The target was an oxygenase.

Target sequence: MSQLPAFDAAFFRSALGRFATGVTVVSTASPAGGRIGLTVSSFNSVSLNPPLVLWSLSMASSSLEIFQRCESYVVNVLSSEQIALARRFATGITTERFDGLPEVNAPFGTPRLDESNAAWFECRNRSQYAEGDHLIMVGEVLACGFSAHDPLVFHAGGFDLTPVRQS

Starting binder sequence: RELSEELLDELEDLAESKGYRDVTYNQADTDNGENFVYFRARKNDSDEPVTLLFKADEDDDDDVDNYEFFEEDYSDIQ

Predicted starting complex, target first:
């Protein structure tokens, strides 16, 4: 006998959306050549020593096998200037997401977006844990950087700018 | 992307005519020669926020009649 929760998936997503997050694109090289990536809002820190981060990847993702087997990936923290990229990597055709984008690599050779990123973390693909309908992806950070750009925010099912305070 | 205040007002009015309320300009951006203009809104009789997108070619971006409209759905973001 299975027990269903008292709420449906849409209600759960609405509740999750009240927790504002940054927006990232996770990128890697495709075994077939080229670059692949997807928009992720589940990025979080894990450890300072060793330096670890995590994110969640749906088992239904068309990129699942590539990210399971890749040696490395970059978590690109998007800035307020990159909402078009956030949309493109969330809704665009997977094989066309990098069309027209410059080829930029992080220090260990992993594809990344560009200098407009608020931050970036080049990660070794350290471990993966299946939980429900997702994999928890744990990356060990090999190199990272940041800029003065304001981060892009994801809240209530949409992209927002960093709140402006009256000075 | 800098858009005129009059264009933004016209797009806001257009979104309201389609049945949205509390329409607030969010931002605009350019991708592959197209302008993307984003608004936050609510559907009439709903408190759930939605994202609205108006899209036009850069060459045609000064006339509301040239904009294609979308209600965006980002529920699949990981």
């Amino acid at each position: 006998m299975s027990q269903l929760p008292a709420f449906d998936a849409a209600f759960f997503r609405s509740a999750l959306g009240r927790f504002a997050t940054g927006v990232t694109v996770v990128s890697t090289a495709s075994p077939a050549g080229g670059r692949i990536g997807l928009t992720v809002s589940s990025f979080n820190s894990v450890s300072l020593n060793p330096p670890l981060v995590l994110w969640s990847l749906s088992m239904a993702s068309s990129s699942l096998e590539i990210f399971q087997r890749c040696e490395s990936y970059v978590v690109n923290v998007l800035s307020s200037e990159q909402i078009a990229l956030a949309r493109r990597f969330a809704t665009g055709i997977t094989t066309e997401r990098f069309d027209g984008l410059p080829e930029v690599n992080a220090p260990f050779g992993t594809p990344r977006l560009d200098e407009s990123n608020a931050a970036w973390f080049e990660c070794r693909n350290r471990s993966q844990y299946a939980e429900g309908d997702h994999l928890i992806m744990v990356g060990e950070v090999l190199a990272c950087g940041f800029s003065a750009h304001d981060p892009l925010v994801f809240h209530a099912g949409g992209f927002d700018l960093t709140p402006v305070r009256q000075s | 992307r800098e858009l005129s205040e009059e264009l933004l007002d016209e797009l806001e009015d257009l979104a309201e005519s389609k049945g949205y309320r509390d329409v607030t300009y969010n931002q605009a951006d350019t991708d592959n020669g197209e302008n993307f203009v984003y608004f936050r809104a609510r559907k009439n009789d709903s408190d759930e926020p939605v994202t609205l997108l108006f899209k036009a070619d850069e060459d045609d971006d000064d006339d509301v009649d040239n904009y294609e409209f979308f209600e965006e759905d980002y529920s699949d973001i990981q």

No experimental data stand behind these structures or binding outcomes; all are computed predictions.

The starting binder served as the first working design, the best so far, and received D31E/F36H/L53F. On the binder's sheet, Asp31 had touched target Ala84 and formed a salt bridge with target Arg88, while Phe36 and Leu53 rested against target Arg87. The predicted effect was a looser hold, and the variant was set aside. Glu31 kept Ala84 but lost the bridge, His36 made no lasting contact, and Phe53 still met Arg87. Binder Asp29 also left Ala84, so a poorer fit along this target helix may have been responsible.

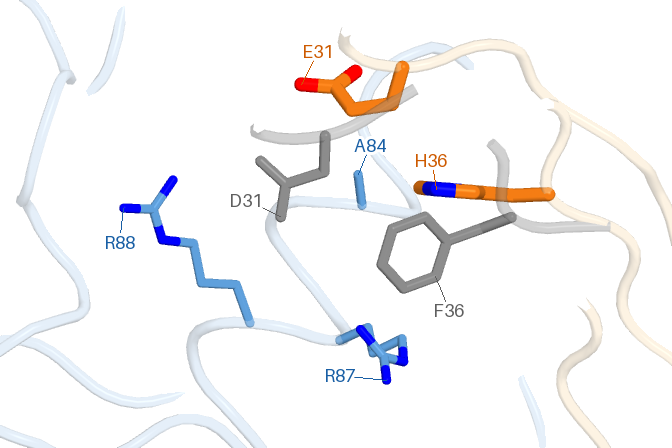
D31E and F36H near target Ala84, Arg87 and Arg88, with old side chains gray, new ones orange and target residues blue. Here and below, any dashes link polar atoms that lie close in one sampled model; the discussion ignores those that don't recur across predictions.

Y74R/I77L/Q78E altered the binder's tail. Tyr74 had lain against target Thr91, Phe154 and Phe159; Ile77 had nestled among target Thr39, Val40, Ser41, Ala90 and the same phenylalanines; Gln78 had hydrogen-bonded to target Ser41, Ser42, Ser58 and His134. Relative to the working design, the variant was predicted to strongly disfavor complex formation. No reliable binding arrangement emerged. Trading an aromatic ring for a charge while reshaping the neighboring isoleucine plausibly spoiled the nonpolar fit.

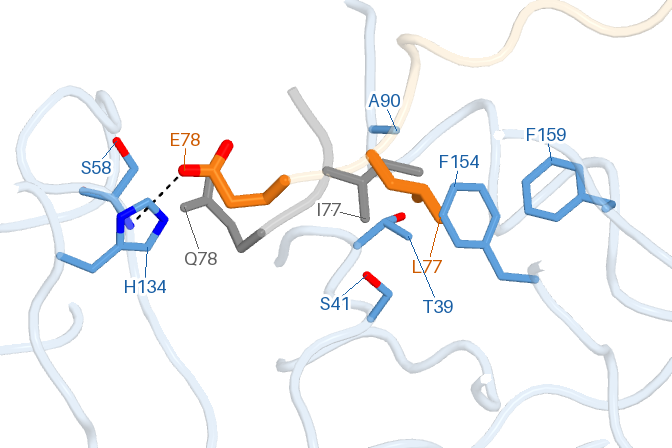
Q78E and I77L with target Thr39, Ser41, Ser58, Ala90, His134, Phe154 and Phe159.

D29N/L53Q/Q78E paired the same terminal mutation with changes in the sheet. Binder Asp29 had touched target Ile83 and hydrogen-bonded to the Ala84 backbone, and binder Leu53 had met target Arg87. In the prediction, this variant greatly underperformed the working design. Its placement was too uncertain to read contacts from, and suspicion of Glu78 could not be separated from the other mutations.

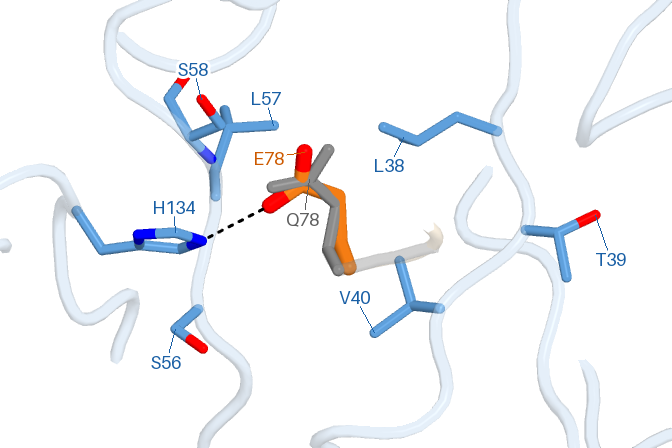
Q78E beside target Val40, Ser56, Ser58 and His134.

D29A/F36L/Y38F trimmed binder side chains facing a target helix, where Asp29 had met Ile83 and Ala84, Phe36 had met Arg87, and Tyr38 had met Ile83 and Arg87. According to the prediction, it made the binder much better at holding the target, and it became the working design. Ala29 and Leu36 only grazed the helix, Phe38 kept the tyrosine's partners, and binder Glu72 now also leaned on Arg87. Removing a carboxylate and a hydroxyl may have made this largely nonpolar patch cheaper to bury, though no mutation was tested alone.

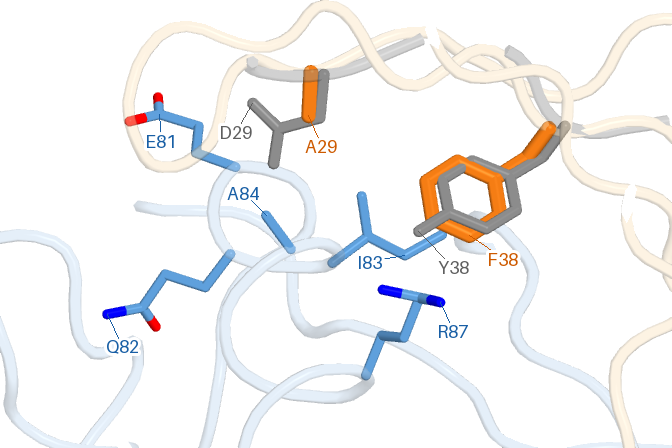
D29A and Y38F near target Ile83, Ala84 and Arg87.

Next came L14E/T24R/N26L/Q27E. Binder Leu14 and Thr24 had no regular target partners, Asn26 had hydrogen-bonded to the backbone of target Phe159, and Gln27 had touched target Ile83 and Leu161. The set was expected to strengthen the complex and was carried forward. Arg24 formed a salt bridge with target Asp160, Leu26 settled against target Ile83, Asp160 and Leu161, and Glu27 met target Glu81 and Ile83. Glu14 stayed out of contact. Complementary charge beside new nonpolar packing was a likely source of the gain.

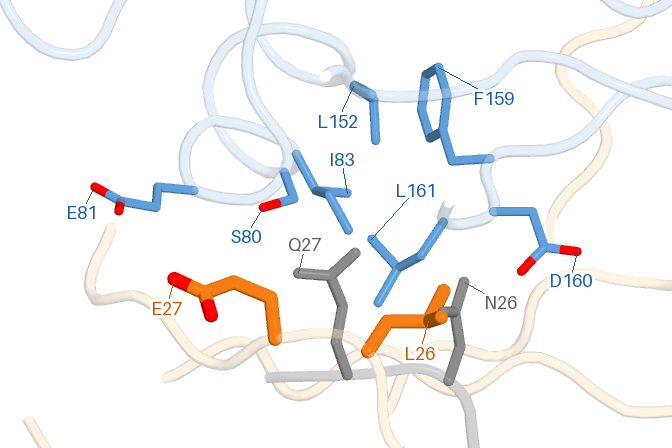
Q27E and N26L near target Glu81, Ile83, Phe159, Asp160 and Leu161.

In R24Y/R40H/L53F/I77R, both replaced binder arginines had formed salt bridges with target Asp160, and Arg40 had also hydrogen-bonded to target His155. Leu53 had touched target Arg87, and Ile77 had occupied the pocket by target Phe154. The modelled hold was far looser, so the working design stayed. No dependable complex was found. Losing the partners of Asp160 and putting a charge into a mostly nonpolar pocket could each have contributed.

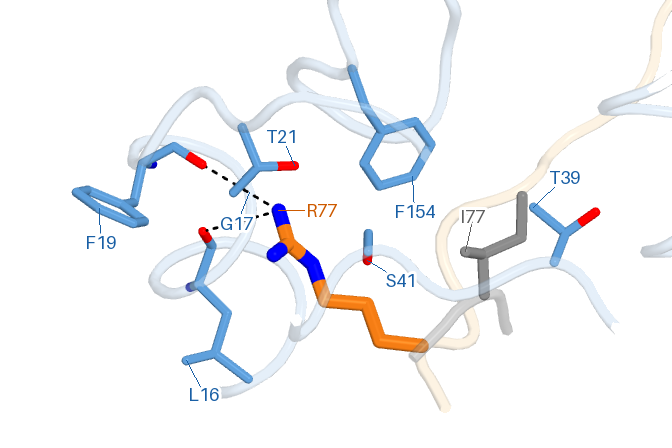
I77R among target Phe19, Thr21, Thr39, Ser41 and Phe154.

E27Y/D31Y/F38W/E72W introduced large aromatic rings. Binder Glu27 had touched target Glu81 and Ile83, Phe38 had covered target Ile83, Ala84 and Arg87, and Asp31 and Glu72 had paired with target Arg88 and Arg87, respectively. Compared with the working design, it seemed to strongly disfavor the predicted complex. The binder could not be placed with confidence. Crowding along the helix and the removal of acids facing its arginines were plausible causes.

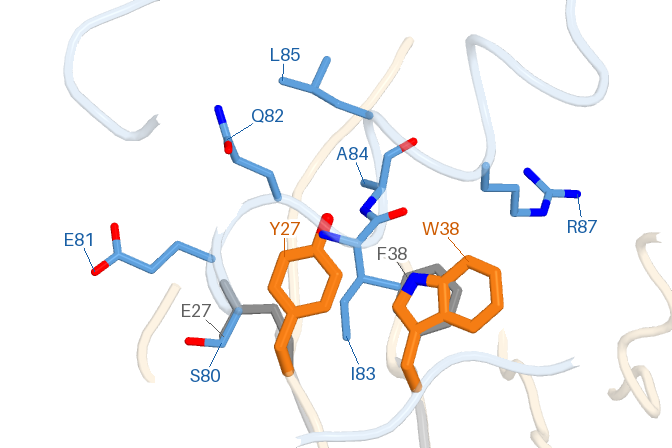
E27Y and F38W, laid onto the earlier design's pose, near target Glu81, Ile83, Ala84 and Arg87.

E27L/D31R/Q78E replaced the binder's Glu27, beside target Glu81 and Ile83; Asp31, paired with target Arg88; and Gln78, bonded to target Ser41, Ser42 and His134. Its computed binding fell far below that of the working design. Leu27 kept the same neighbors, and Glu78 still bonded to Ser42 and His134, so a terminal glutamate did not always prevent docking. Arg31 lost the bridge and met target Leu85, while binder Leu26 left Ile83. Reversing the charge near Arg88 probably contributed.

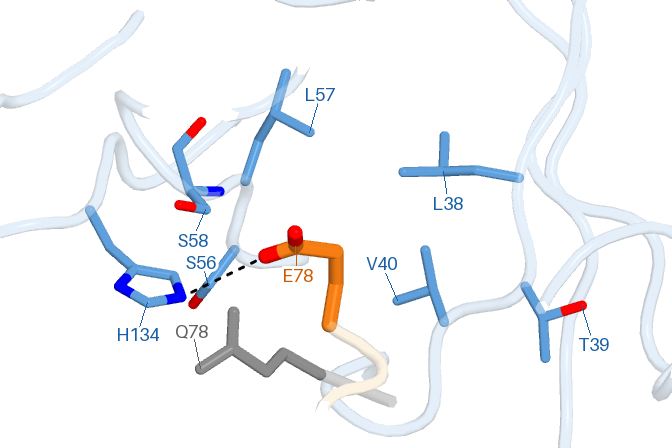
Q78E with target Leu38, Val40, Leu57, Ser58 and His134.

N32Q/T51S/D76N made conservative substitutions. Binder Asn32 had hydrogen-bonded to target Arg88, Thr51 to the backbone of target Phe159, and Asp76 had formed a salt bridge with target Arg13. The prediction rated this binder better at holding the target, and it became the working design. The longer Gln32 lay along Arg88 and reached the backbone of target Glu96, whereas Ser51 and Asn76 only brushed the target. Binder Arg40 gained backbone hydrogen bonds to target Ala156 and Gly158. These additions may have outweighed the polar contacts surrendered.

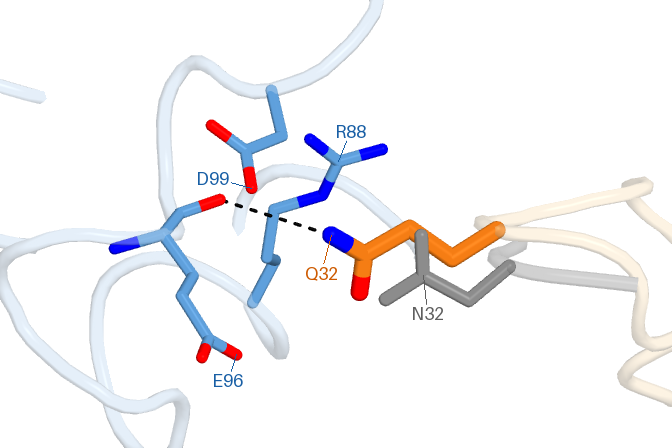
N32Q beside target Arg88, Glu96 and Asp99.

Of the binder residues changed in L8I/D31M/D62W, only Asp31 had consistently met the target, at Ala84 and Arg88. The complex was expected to be about as strong as before, and the mutations were not kept. Met31 lay against target Ala84, Leu85 and Arg88, binder Glu27 gained hydrogen bonds to the nearby target backbone, and Ile8 and Trp62 stayed clear. The salt bridge at position 31 thus appeared replaceable, perhaps because other contacts compensated.

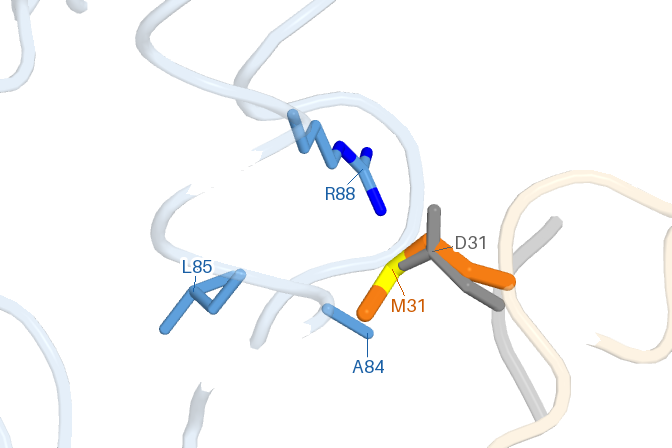
D31M beside target Ala84, Leu85 and Arg88.

E2K/L7Q/F69L changed binder residues in the first loop, the first helix and the fourth strand, none in steady contact with the target. The predicted hold was neither tighter nor looser, and the working design remained. The replacements also made no lasting contacts, which probably explained the indifference.

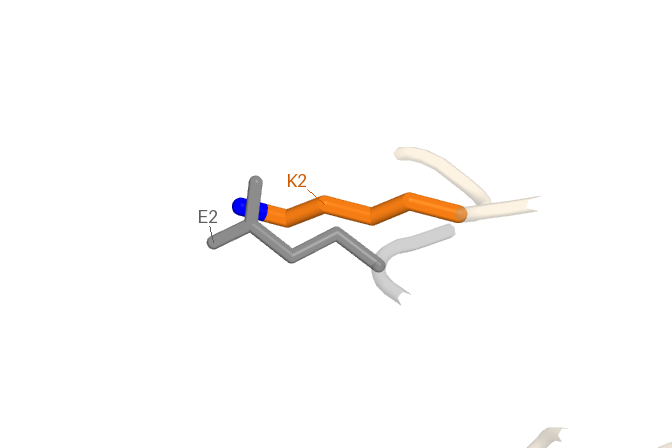
E2K, with no target residue close enough to be drawn.

In E27S/R40I/E72D/I77S, binder Glu27 had touched target Ile83, Glu72 had paired with target Arg87, and Ile77 had filled the pocket by target Phe154. Arg40 had bridged to target Asp160 and bonded to the backbone of target His155, Ala156, Gly158 and Phe159. Against the working design, the variant was predicted to heavily disfavor complex formation. No trustworthy arrangement resulted. Isoleucine cannot supply arginine's side-chain hydrogen bonds, and serine would leave the pocket underfilled, so either could have mattered.

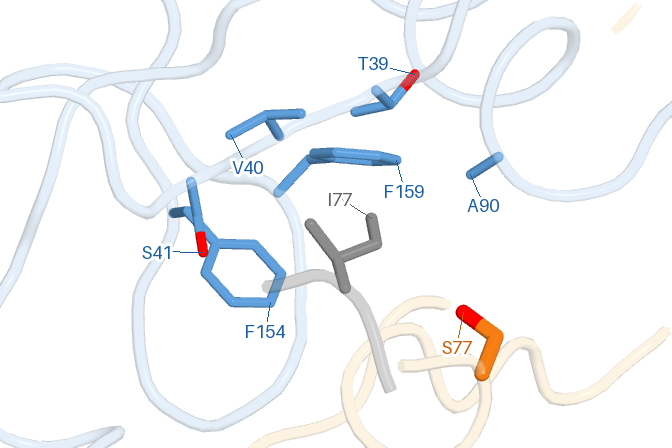
I77S, laid onto the earlier design's pose, among target Thr39, Val40, Ser41, Ala90, Phe154 and Phe159.

F38W/R40Y/P49A replaced binder Phe38, on target Ile83, Ala84 and Arg87; Arg40, tied to target Asp160 and the preceding backbone; and Pro49, on target Ala156. The modelled binder greatly underperformed the working design. Trp38 retained the helix contacts, but Tyr40 merely rested on Asp160, and Ala49 hardly reached the target. The loss of Arg40's polar network was the likeliest explanation, although it was not isolated.

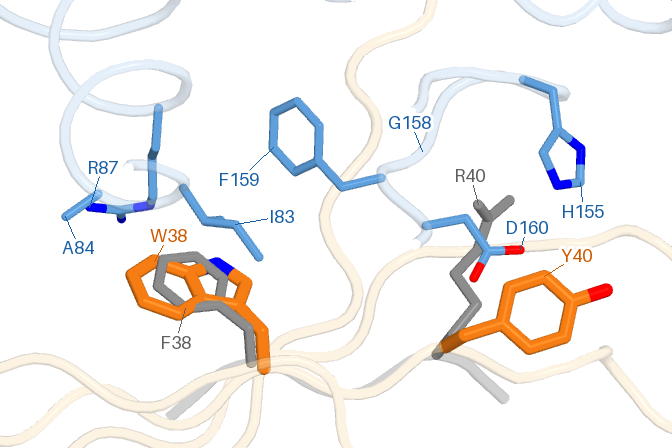
R40Y and F38W with target Ile83, Ala84, Arg87, His155, Gly158, Phe159 and Asp160.

For E27F/E72Y/Y74S, the binder's earlier contacts were Glu27 with target Ile83, Glu72 with target Arg87, and Tyr74 with target Arg87, Thr91, Gly158 and Phe159, plus a backbone bond to target Gly157. According to the prediction, the variant was much worse at holding the target. Its position remained unresolved. Serine could not cover the surface that the ring had, and removing Glu72's charge may have compounded the loss.

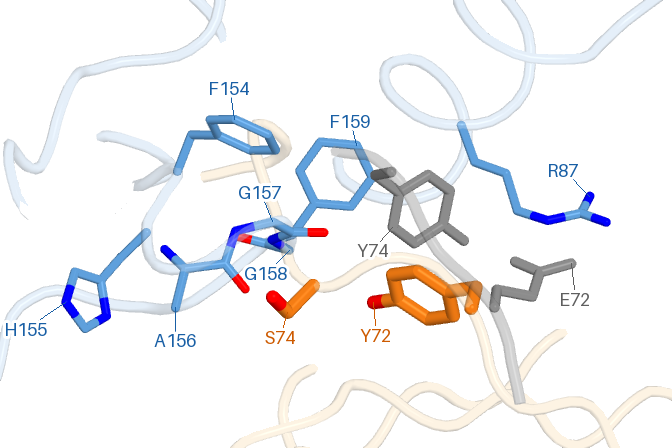
Y74S and E72Y, laid onto the earlier design's pose, near target Arg87, Phe154, Gly157, Gly158 and Phe159.

R24E/Q32F/I77V altered binder Arg24, the partner of target Asp160; Gln32, which had met target Arg88 and Glu96; and Ile77, in the pocket. It was expected to weaken the complex and was dropped. Glu24 put a like charge beside Asp160. Phe32 touched target Arg88 and Asp99 but lost the hydrogen bond, and the shorter Val77 no longer reached target Ala90 or Phe159. Repulsion and incomplete filling both offered reasonable explanations.

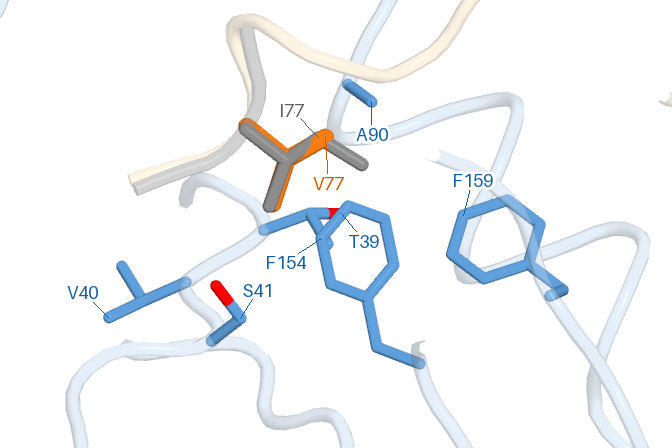
I77V among target Thr39, Val40, Ser41, Ala90, Phe154 and Phe159.

R24F/A29T/D31E changed the binder's first strand, where Arg24 had paired with target Asp160, Ala29 had grazed target Ala84, and Asp31 had met Ala84 and target Arg88. The computed hold was far looser than the working design's. Phe24 touched target Leu161 instead of Asp160, Thr29 still only grazed Ala84, and Glu31 kept its bridge but left Ala84. Binder Arg40 also lost its bonds to target Gly158 and Phe159, suggesting that the disturbance spread around Asp160.

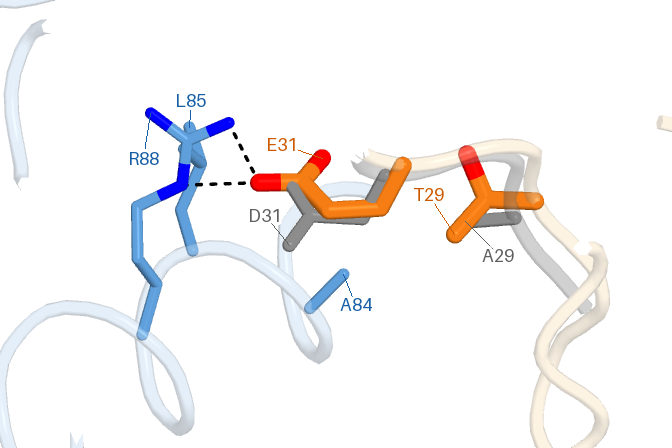
D31E and A29T near target Ala84, Leu85 and Arg88.

In D31Q/F38H/R40L/S75D, binder Asp31 and Phe38 had contacted the target helix from Ile83 to Arg88, Arg40 had held target Asp160 and the nearby backbone, and Ser75 had touched and backbone-bonded to target Arg13. Relative to the working design, the set was predicted to strongly disfavor complex formation. No credible placement was obtained. Removing Arg40 and making position 38 more polar were plausible causes, leaving the effect of Asp75 unknown.

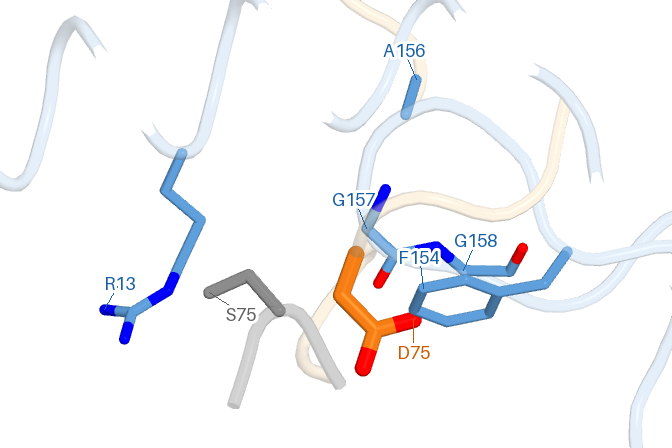
S75D, laid onto the earlier design's pose, near target Arg13, Phe154, Ala156, Gly157 and Gly158.

The best design overall combined D29A/F36L/Y38F, L14E/T24R/N26L/Q27E and N32Q/T51S/D76N. It had a confidently modelled interface and was predicted to bind far better than the starting binder.

Final sequence: RELSEELLDELEDEAESKGYRDVRYLEAATDQGENLVFFRARKNDSDEPVSLLFKADEDDDDDVDNYEFFEEDYSNIQ

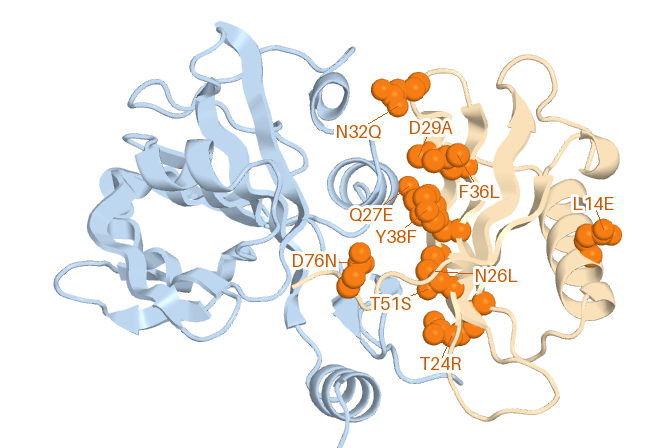
The whole final complex, with the target pale blue, the binder pale orange and side chains that differ from the start as orange spheres.

The predictions favored a binder that gripped the target in three regions, although mutations always came in groups and individual preferences remained inferences. Around target Asp160, they favored arginines at binder positions 24 and 40, the latter also donating hydrogen bonds to the preceding target backbone. Every variant that replaced either arginine was predicted to bind less well.

Along the target helix from Ile83 to Arg88, they favored nonpolar packing by binder Leu26, Phe38 and Leu53, with small Ala29 nearby. Binder Glu72 supplied the counter-charge to target Arg87, and Gln32 reached the target Glu96 backbone. Position 31 accommodated aspartate or methionine.

At the binder's tail, they favored aromatic Tyr74 against target Thr91 and Phe159, Ile77 filling the pocket by target Phe154, and Gln78 hydrogen-bonding to target Ser41, Ser42 and His134. The changes to avoid, as far as the predictions showed, were charged or undersized residues at 74 and 77, glutamate at 78, like charges facing target Asp160 or Arg88, and added aromatic bulk against the helix.